# Fitting a nanobody to nitrogen regulatory protein P-II

The site on nitrogen regulatory protein P-II posed a problem of mixed chemistry. Its helices offered small, nonpolar alanines among charged glutamates and arginines, and an adjoining loop added further arginines. A binder had to cover the nonpolar surface without stranding the polar groups around it, since burying such groups costs them their hydrogen bonds to water.

Target sequence: MRKIEAIIKPFKLDEVKEALHELGLQGITVIEAKGFGRQKGHTELYRGAEYIVDFLPKMKIEVVCPASLVERAVEAISAAARTGRIGDGKIFILPVEDVVRIRTGERGEDAI

Starting nanobody: EVQLVESGGGLVQAGGSLRLSCVASGINIKDVLTAWYRQPPGNERDWVATIFLSIINYADSVKGRFTVSRDNAKNTLYLQMNSLEPEDTATYYCWDFRHNIWGQGTLVTVSS

Modelled complex:
Amino acid sequence: MRKIEAIIKPFKLDEVKEALHELGLQGITVIEAKGFGRQKGHTELYRGAEYIVDFLPKMKIEVVCPASLVERAVEAISAAARTGRIGDGKIFILPVEDVVRIRTGERGEDAI
Amino acid sequence: EVQLVESGGGLVQAGGSLRLSCVASGINIKDVLTAWYRQPPGNERDWVATIFLSIINYADSVKGRFTVSRDNAKNTLYLQMNSLEPEDTATYYCWDFRHNIWGQGTLVTVSS
Repeated sequence: MRKIEAIIKPFKLDEVKEALHELGLQGITVIEAKGFGRQKGHTELYRGAEYIVDFLPKMKIEVVCPASLVERAVEAISAAARTGRIGDGKIFILPVEDVVRIRTGERGEDAI
Repeated sequence: EVQLVESGGGLVQAGGSLRLSCVASGINIKDVLTAWYRQPPGNERDWVATIFLSIINYADSVKGRFTVSRDNAKNTLYLQMNSLEPEDTATYYCWDFRHNIWGQGTLVTVSS
């Protein structure tokens, strides 16, 4: 099992959700976030010095899937989220030791 | 071994149309994320279009003028370019996301 964490531009959220739905991945969690990186932001002055004060809105999408679907999920997110501009985001792929469905107590892939 | 071979480039007048082809081997184009990029003279490669399953996305600069498609029986990716402008002059590449493989490119020159 793998957890996919995708940081994307907020306006791409719906398209990424649809892409993952087409793969049959239904358990998707979305987190509002702010990111700081290479994307252009505002420069602010403080005591005559320039500072980049630049947390920009992002969406973090989390989904857990079977290892067999990881590559397709990464492709789907990449295809849906790309604008070709700086700040398109990143996809992190993490191992998942176990999953427990709170309602039923199911474990592992049955609980996804 | 994955190989991508672009063709269909040439000289075309502004306002004209051209269809590029990218023949793939070593992958099934229906199953993988593929994309068109272009490199204008003296500039970096720019993303043009992506296709993966039912997901199709375009760079803002080509929306409404370019259409990506594929013929799964011929294992071929297409880029239909309409209403061409001199700014569309570039070497066009197809790209396989999963293997990070590029074709050799096909040159498109749009004259005024």

All structures and outcomes here were computed, with binding judged from predicted interfaces and never measured. Numbering is sequential along each chain and follows no antibody scheme. Every change was made to the nanobody, and each trial was compared with the incumbent, the best design up to that point.

## 1. Asn57 to Ser, Phe97 to Trp

Predicted affinity was far lower. In CDR2, Asn57 had hydrogen-bonded to the target's Glu15 and the backbone of Ala79 and Ala80. In CDR3, Phe97 had rested on the target's Val74, Glu75 and Ser78. Serine may have been too short or tryptophan too bulky, but the variant had no reliable binding geometry to examine.

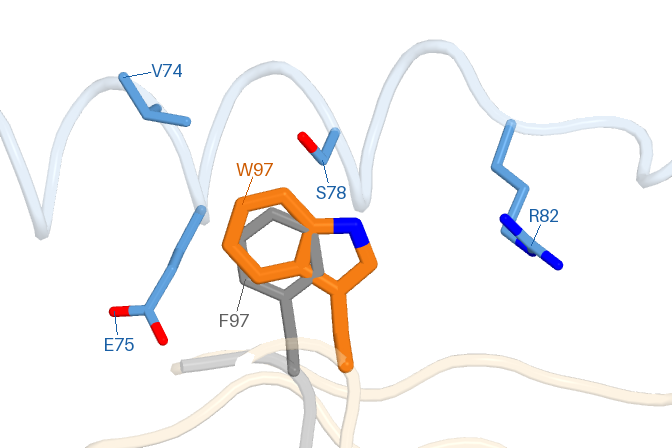
Phe97 to Trp near Val74, Glu75, Ser78 and Arg82, with the old side chain gray, the new one orange and target residues blue. Only one of the repeated predictions is pictured each time, with dashes for its possible hydrogen bonds; only those that persist from model to model count as bonds in the text.

## 2. Ile55 to Met, Asn57 to Val

This pair ranked much worse. Ile55 in CDR2 had covered the target's Ala19, Ala76, Ala79 and Ala80, a natural match for a compact hydrocarbon. Methionine is longer and more flexible, while valine's side chain cannot form the hydrogen bonds of Asn57. Either could explain why the complex became uncertain.

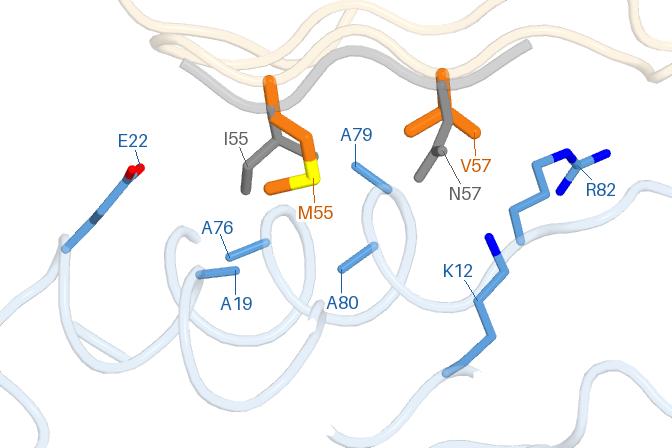
Ile55 to Met and Asn57 to Val, with the target's Ala19, Ala76, Ala79 and Ala80.

## 3. Leu33 to Phe, Arg98 to Thr

The variant came out far behind in the prediction, with no dependable placement. Leu33 in CDR1 had lain against the target's Glu75, Ser78 and Ala79, with a backbone hydrogen bond to Glu75. Arg98 in CDR3 had touched the target's Glu71 and formed a salt bridge with Glu75. Threonine removed that charge, and phenylalanine may have crowded the helix.

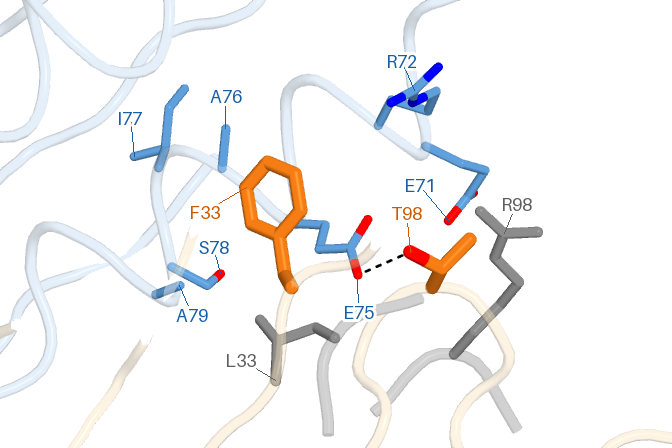
Leu33 to Phe and Arg98 to Thr, near the target's Glu71, Glu75, Ser78 and Ala79.

## 4. Leu33 to Tyr, Arg98 to Thr

These changes also ranked far below the incumbent. Tyrosine's hydroxyl did not rescue a design with a ring in place of Leu33 and no salt bridge to the target's Glu75. Because this trial and the previous one shared Thr98, neither isolated the effect of the ring.

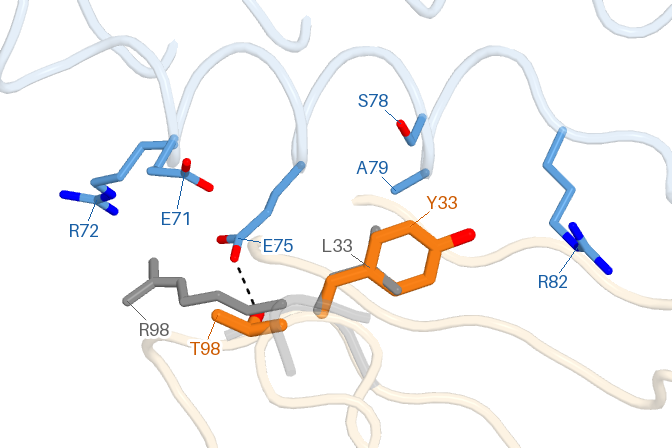
Leu33 to Tyr and Arg98 to Thr, with the target's Glu71, Glu75, Ala79 and Arg82.

## 5. Phe52 to Leu, Leu53 to Phe

Swapping these CDR2 neighbours lowered predicted affinity sharply. Phe52 had spread across the target's Arg72, Glu75, Ala76 and Ala79, whereas Leu53 only grazed Leu23 and Arg72. A flat ring can cover both alanines and the hydrocarbon stems of charged residues, and moving it probably sacrificed that fit.

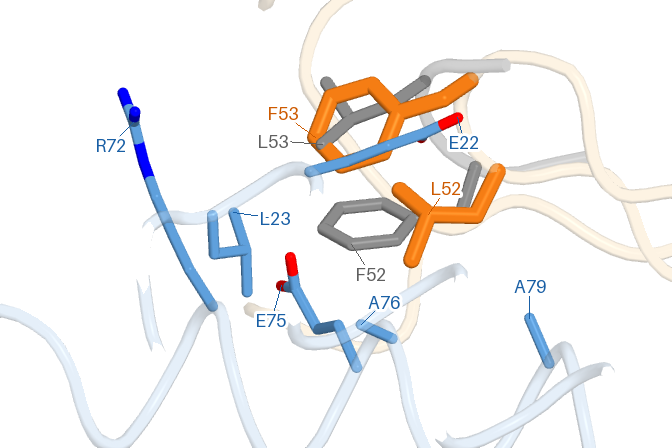
Phe52 to Leu and Leu53 to Phe, near the target's Leu23, Arg72, Ala76 and Ala79.

## 6. Leu53 to Glu, Ser54 to Asp

The prediction put this acidic pair far behind. Ser54 in CDR2 had hydrogen-bonded to the target's Glu22, which aspartate would be expected to repel. Glutamate at 53 might have paired with the target's Arg72, but no trustworthy complex emerged to support that idea.

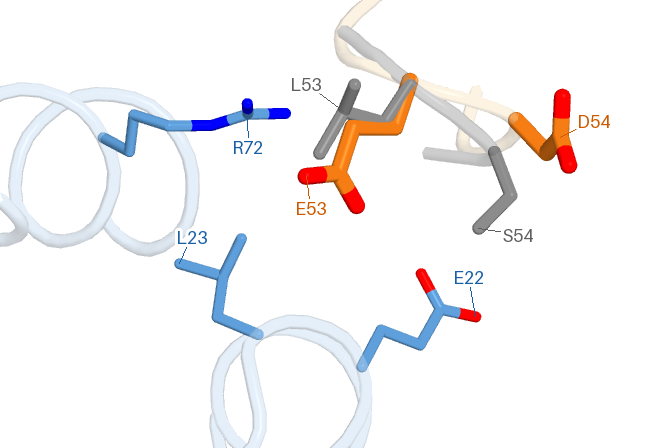
Leu53 to Glu and Ser54 to Asp, laid onto the earlier design's pose beside the target's Glu22, Leu23 and Arg72.

## 7. Asp31 to Leu, Leu33 to Phe

Predicted affinity fell steeply, and the binding mode was unresolved. Asp31 in CDR1 had only brushed the target's Glu75, so little direct contact was at stake there. Crowding by the ring that replaced the closely packed Leu33 seemed the likelier cause, although losing a polar residue at 31 could have contributed.

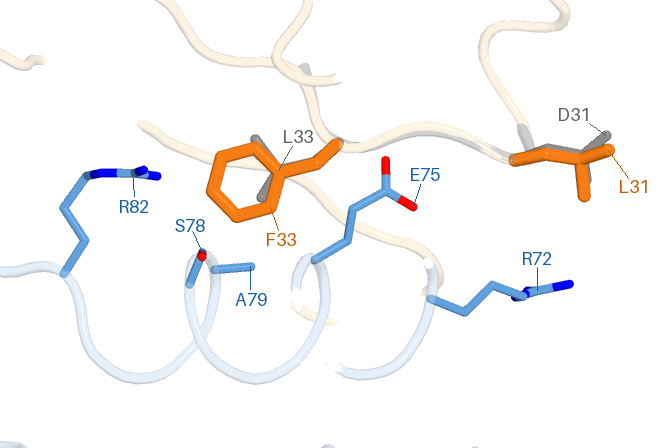
Asp31 to Leu and Leu33 to Phe, laid onto the earlier design's pose near the target's Glu75, Ser78 and Ala79.

## 8. Leu33 to Val, Phe52 to Tyr

Although chemically conservative, this pair ranked far worse. Both original residues had packed against the target's Glu75 and Ala79. Valine has less reach than leucine, and tyrosine adds a hydroxyl that needs room and a partner. Either may have disturbed the shared patch.

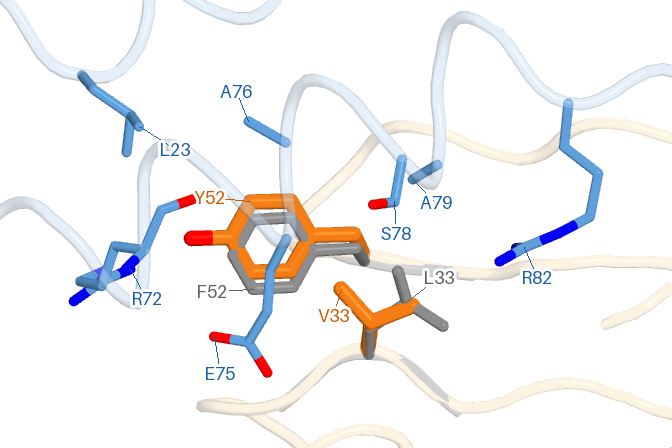
Leu33 to Val and Phe52 to Tyr, laid onto the earlier design's pose by the target's Glu75, Ala76 and Ala79.

## 9. Leu33 to Val, Asn57 to Phe

The incumbent stayed far ahead in the prediction. Alongside the shortened residue 33, phenylalanine replaced an amide that had linked the target's Glu15 to its helix backbone. The ring could supply none of those hydrogen bonds, a plausible reason why the variant found no convincing position.

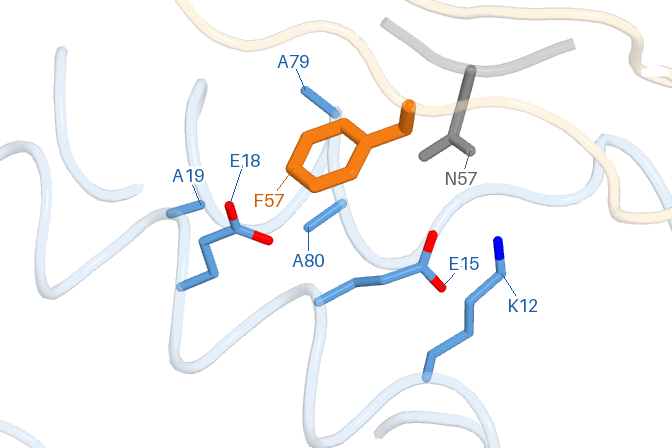
Asn57 to Phe among the target's Lys12, Glu15, Ala79 and Ala80.

## 10. Ile56 to Tyr, Arg98 to Asn

Predicted affinity dropped a long way. Ile56 in CDR2 had made only glancing contact with the target's Glu15. Asparagine at 98 remained polar but lacked the length and charge for a salt bridge to the target's Glu75, which made it the stronger suspect.

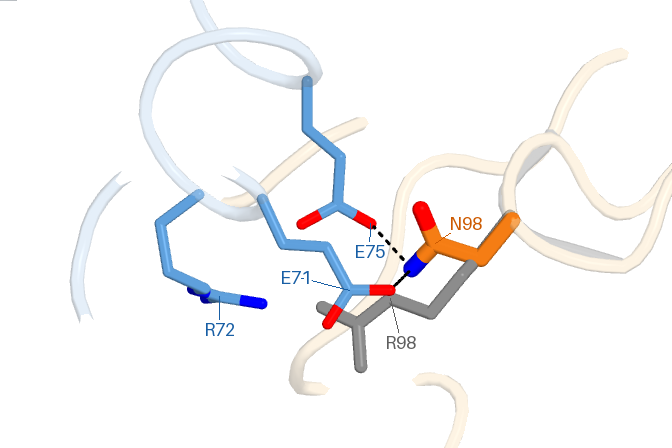
Arg98 to Asn beside the target's Glu71, Arg72 and Glu75.

## 11. Thr50 to Glu, Leu53 to Gln

This design ranked much worse and could not be placed with confidence. Thr50 in CDR2 had packed against the target's Ala79 and hydrogen-bonded to Arg82. Glutamate might seem a good partner for arginine, but it may have forced a longer, charged group against the alanine. The polar replacement of peripheral Leu53 was not tested separately.

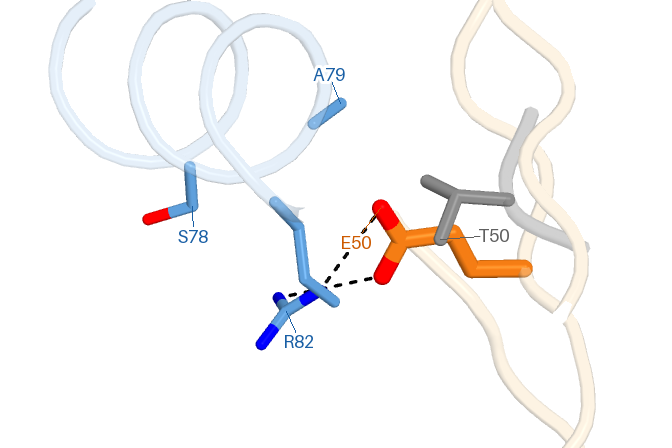
Thr50 to Glu near the target's Ser78, Ala79 and Arg82.

## 12. Leu33 to Gly, Ile55 to Phe

The pair came out far behind in the prediction. Glycine removed the side chain that had covered the target's Ser78 and Ala79, and probably loosened CDR1. Phenylalanine put a broad ring where Ile55 had fitted among the target's alanines, so both a gap and a clash were possible.

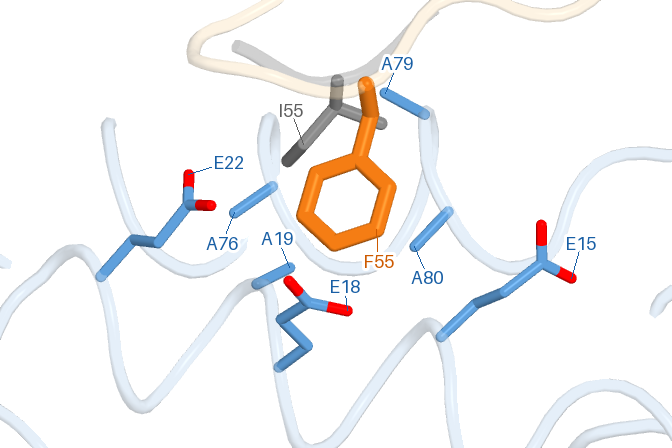
Ile55 to Phe near the target's Ala19, Ala76, Ala79 and Ala80.

## 13. Ile56 to Thr, Arg98 to Tyr

Predicted affinity was again far lower. Threonine altered a position that scarcely met the target, while tyrosine removed the positive charge facing the target's Glu75. Every replacement of Arg98 so far had accompanied a large loss, which suggested, without isolating it, a role for the salt bridge.

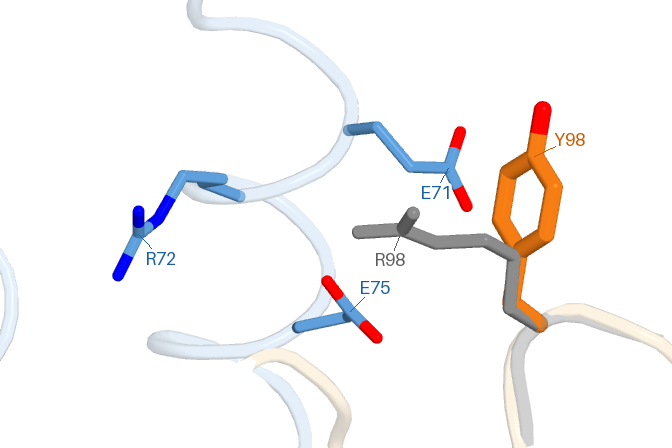
Arg98 to Tyr, laid onto the earlier design's pose near the target's Glu71, Arg72 and Glu75.

## 14. Phe52 to Ile, Leu53 to Arg

The ranking worsened greatly, and no credible complex was found. Isoleucine kept position 52 nonpolar but lacked the ring's broad face against the helix. Arginine at 53 may also have been repelled by the target's Arg72, which the leucine had lightly touched.

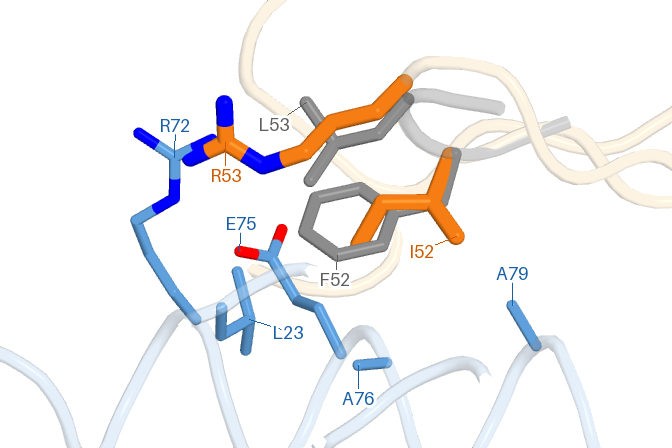
Phe52 to Ile and Leu53 to Arg, laid onto the earlier design's pose near the target's Leu23, Arg72 and Ala76.

## 15. Thr50 to Asp, Ile55 to Tyr

This variant trailed far behind in the prediction. Both original residues had offered branched, at least partly nonpolar side chains to the target's Ala79. Aspartate lacked threonine's methyl group and tyrosine was much larger than isoleucine, so the close fit probably suffered.

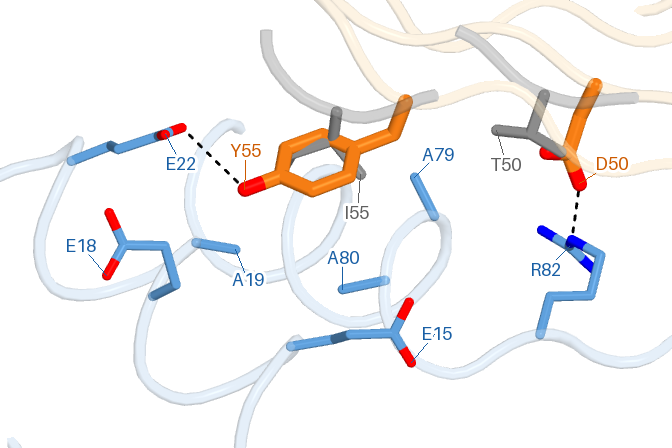
Thr50 to Asp and Ile55 to Tyr, with the target's Ala19, Ala79, Ala80 and Arg82.

## 16. Leu53 to Tyr, Phe97 to Leu

The changes ranked far worse, leaving the starting design as the incumbent. Leucine offered less surface than Phe97 to the target's Val74, Glu75 and Ser78, with no polar group in exchange. Tyrosine added bulk near the target's Leu23 and Arg72. Without a reliable structure, the cause stayed open.

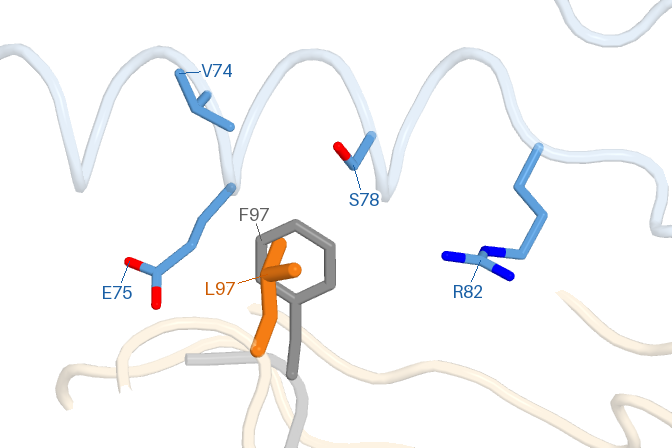
Phe97 to Leu near the target's Val74, Glu75, Ser78 and Arg82.

## 17. Ile29 to Leu, Phe97 to Gln

Predicted affinity was far higher, and both changes were carried forward. Position 29 in CDR1 made no lasting target contact before or after. Gln97 gave up the ring's packing and hydrogen-bonded to the target's Ser78 and Arg82. Elsewhere, Arg98 gained packing against the target's Glu75, while Ile55 and Asn57 lost their contacts with Ala80.

An amide can both donate and accept hydrogen bonds, and it plausibly suited this polar edge better than phenylalanine, tryptophan or leucine. An indirect contribution from Leu29 could not be excluded.

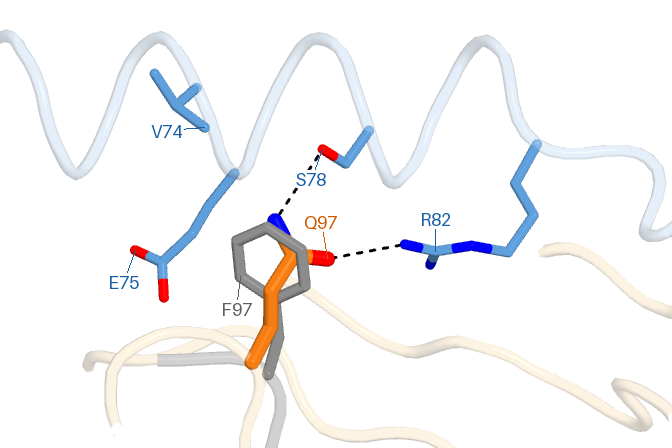
Phe97 to Gln with the target's Val74, Glu75, Ser78 and Arg82.

## 18. Leu33 to Phe, Ser54 to Tyr

Against the new incumbent, this pair ranked much worse and had no well-defined binding mode. One ring replaced the leucine lying on the target's Glu75, Ser78 and Ala79, and another replaced the small serine beside Glu22. The result echoed earlier losses with Phe33, though tyrosine may have shared the blame.

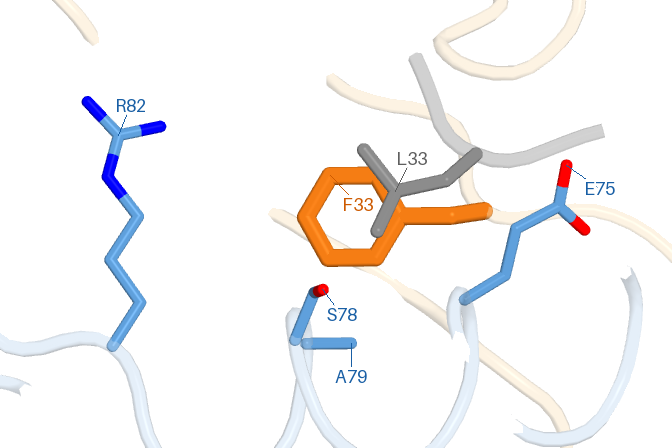
Leu33 to Phe near the target's Glu75, Ser78, Ala79 and Arg82.

## 19. Asp31 to Glu, Ser54 to Lys

This design came out ahead in the prediction, and both changes were kept. Glu31 lightly touched the target's Arg72 as well as Glu75. Lys54 lost serine's hydrogen bond and only skimmed the target's Glu22. Each new charge lay near an opposite one, so loose electrostatic attraction may have helped, but these faint contacts did not establish a cause.

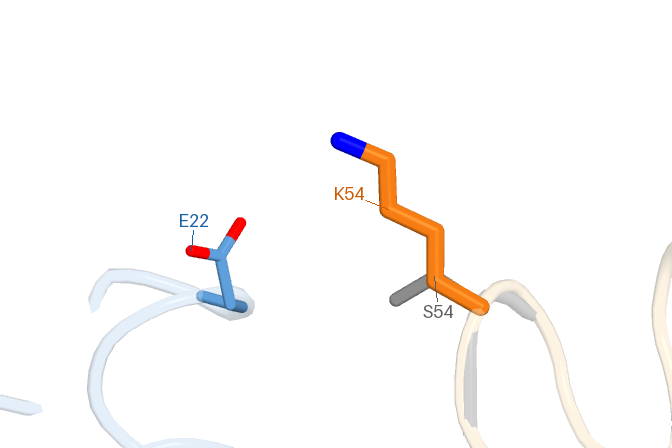
Ser54 to Lys beside the target's Glu22.

## What this target wants from a binder

The best design carried Ile29 to Leu, Asp31 to Glu, Ser54 to Lys and Phe97 to Gln. It ranked far better than the start, with a confidently predicted interface.

Final nanobody: EVQLVESGGGLVQAGGSLRLSCVASGINLKEVLTAWYRQPPGNERDWVATIFLKIINYADSVKGRFTVSRDNAKNTLYLQMNSLEPEDTATYYCWDQRHNIWGQGTLVTVSS

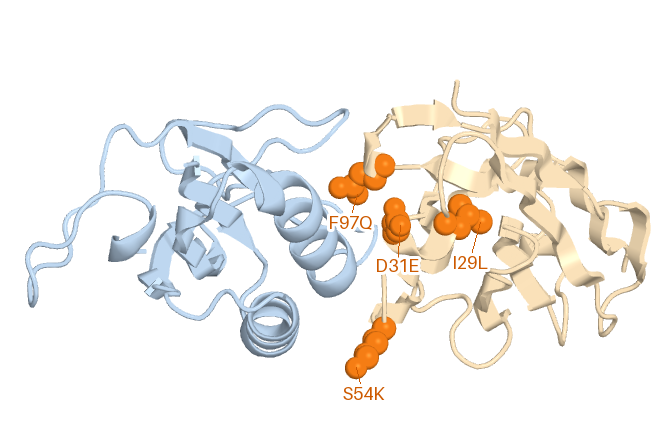
The whole final complex, with the target pale blue, the binder pale orange and side chains that differ from the start as orange spheres.

The predictions favored a closely fitted nonpolar centre around the target's Ala79: leucine at binder position 33, phenylalanine at 52 and isoleucine at 55. Around it they favored well-placed polar groups. Thr50 met the target's Arg82, Asn57 reached Glu15 and the Ala79 backbone, Gln97 engaged Ser78 and Arg82, and Arg98 paired with Glu75.

The nanobody's framework contributed too, though it was never varied: Trp47 lay on the target's loop from Arg82 to Gly84, and Asp60 formed a salt bridge with Arg85. Glu31 and Lys54 were favored together at the rim. Some like charges remained close, with the binder's Asp96 near the target's Glu75 and its Arg98 near Arg72.

The predictions argued against resizing the central side chains, removing the amide at 57 or the charge at 98, and placing acids at 50 or 54. Since changes always came in pairs, these preferences remained inferences about each position.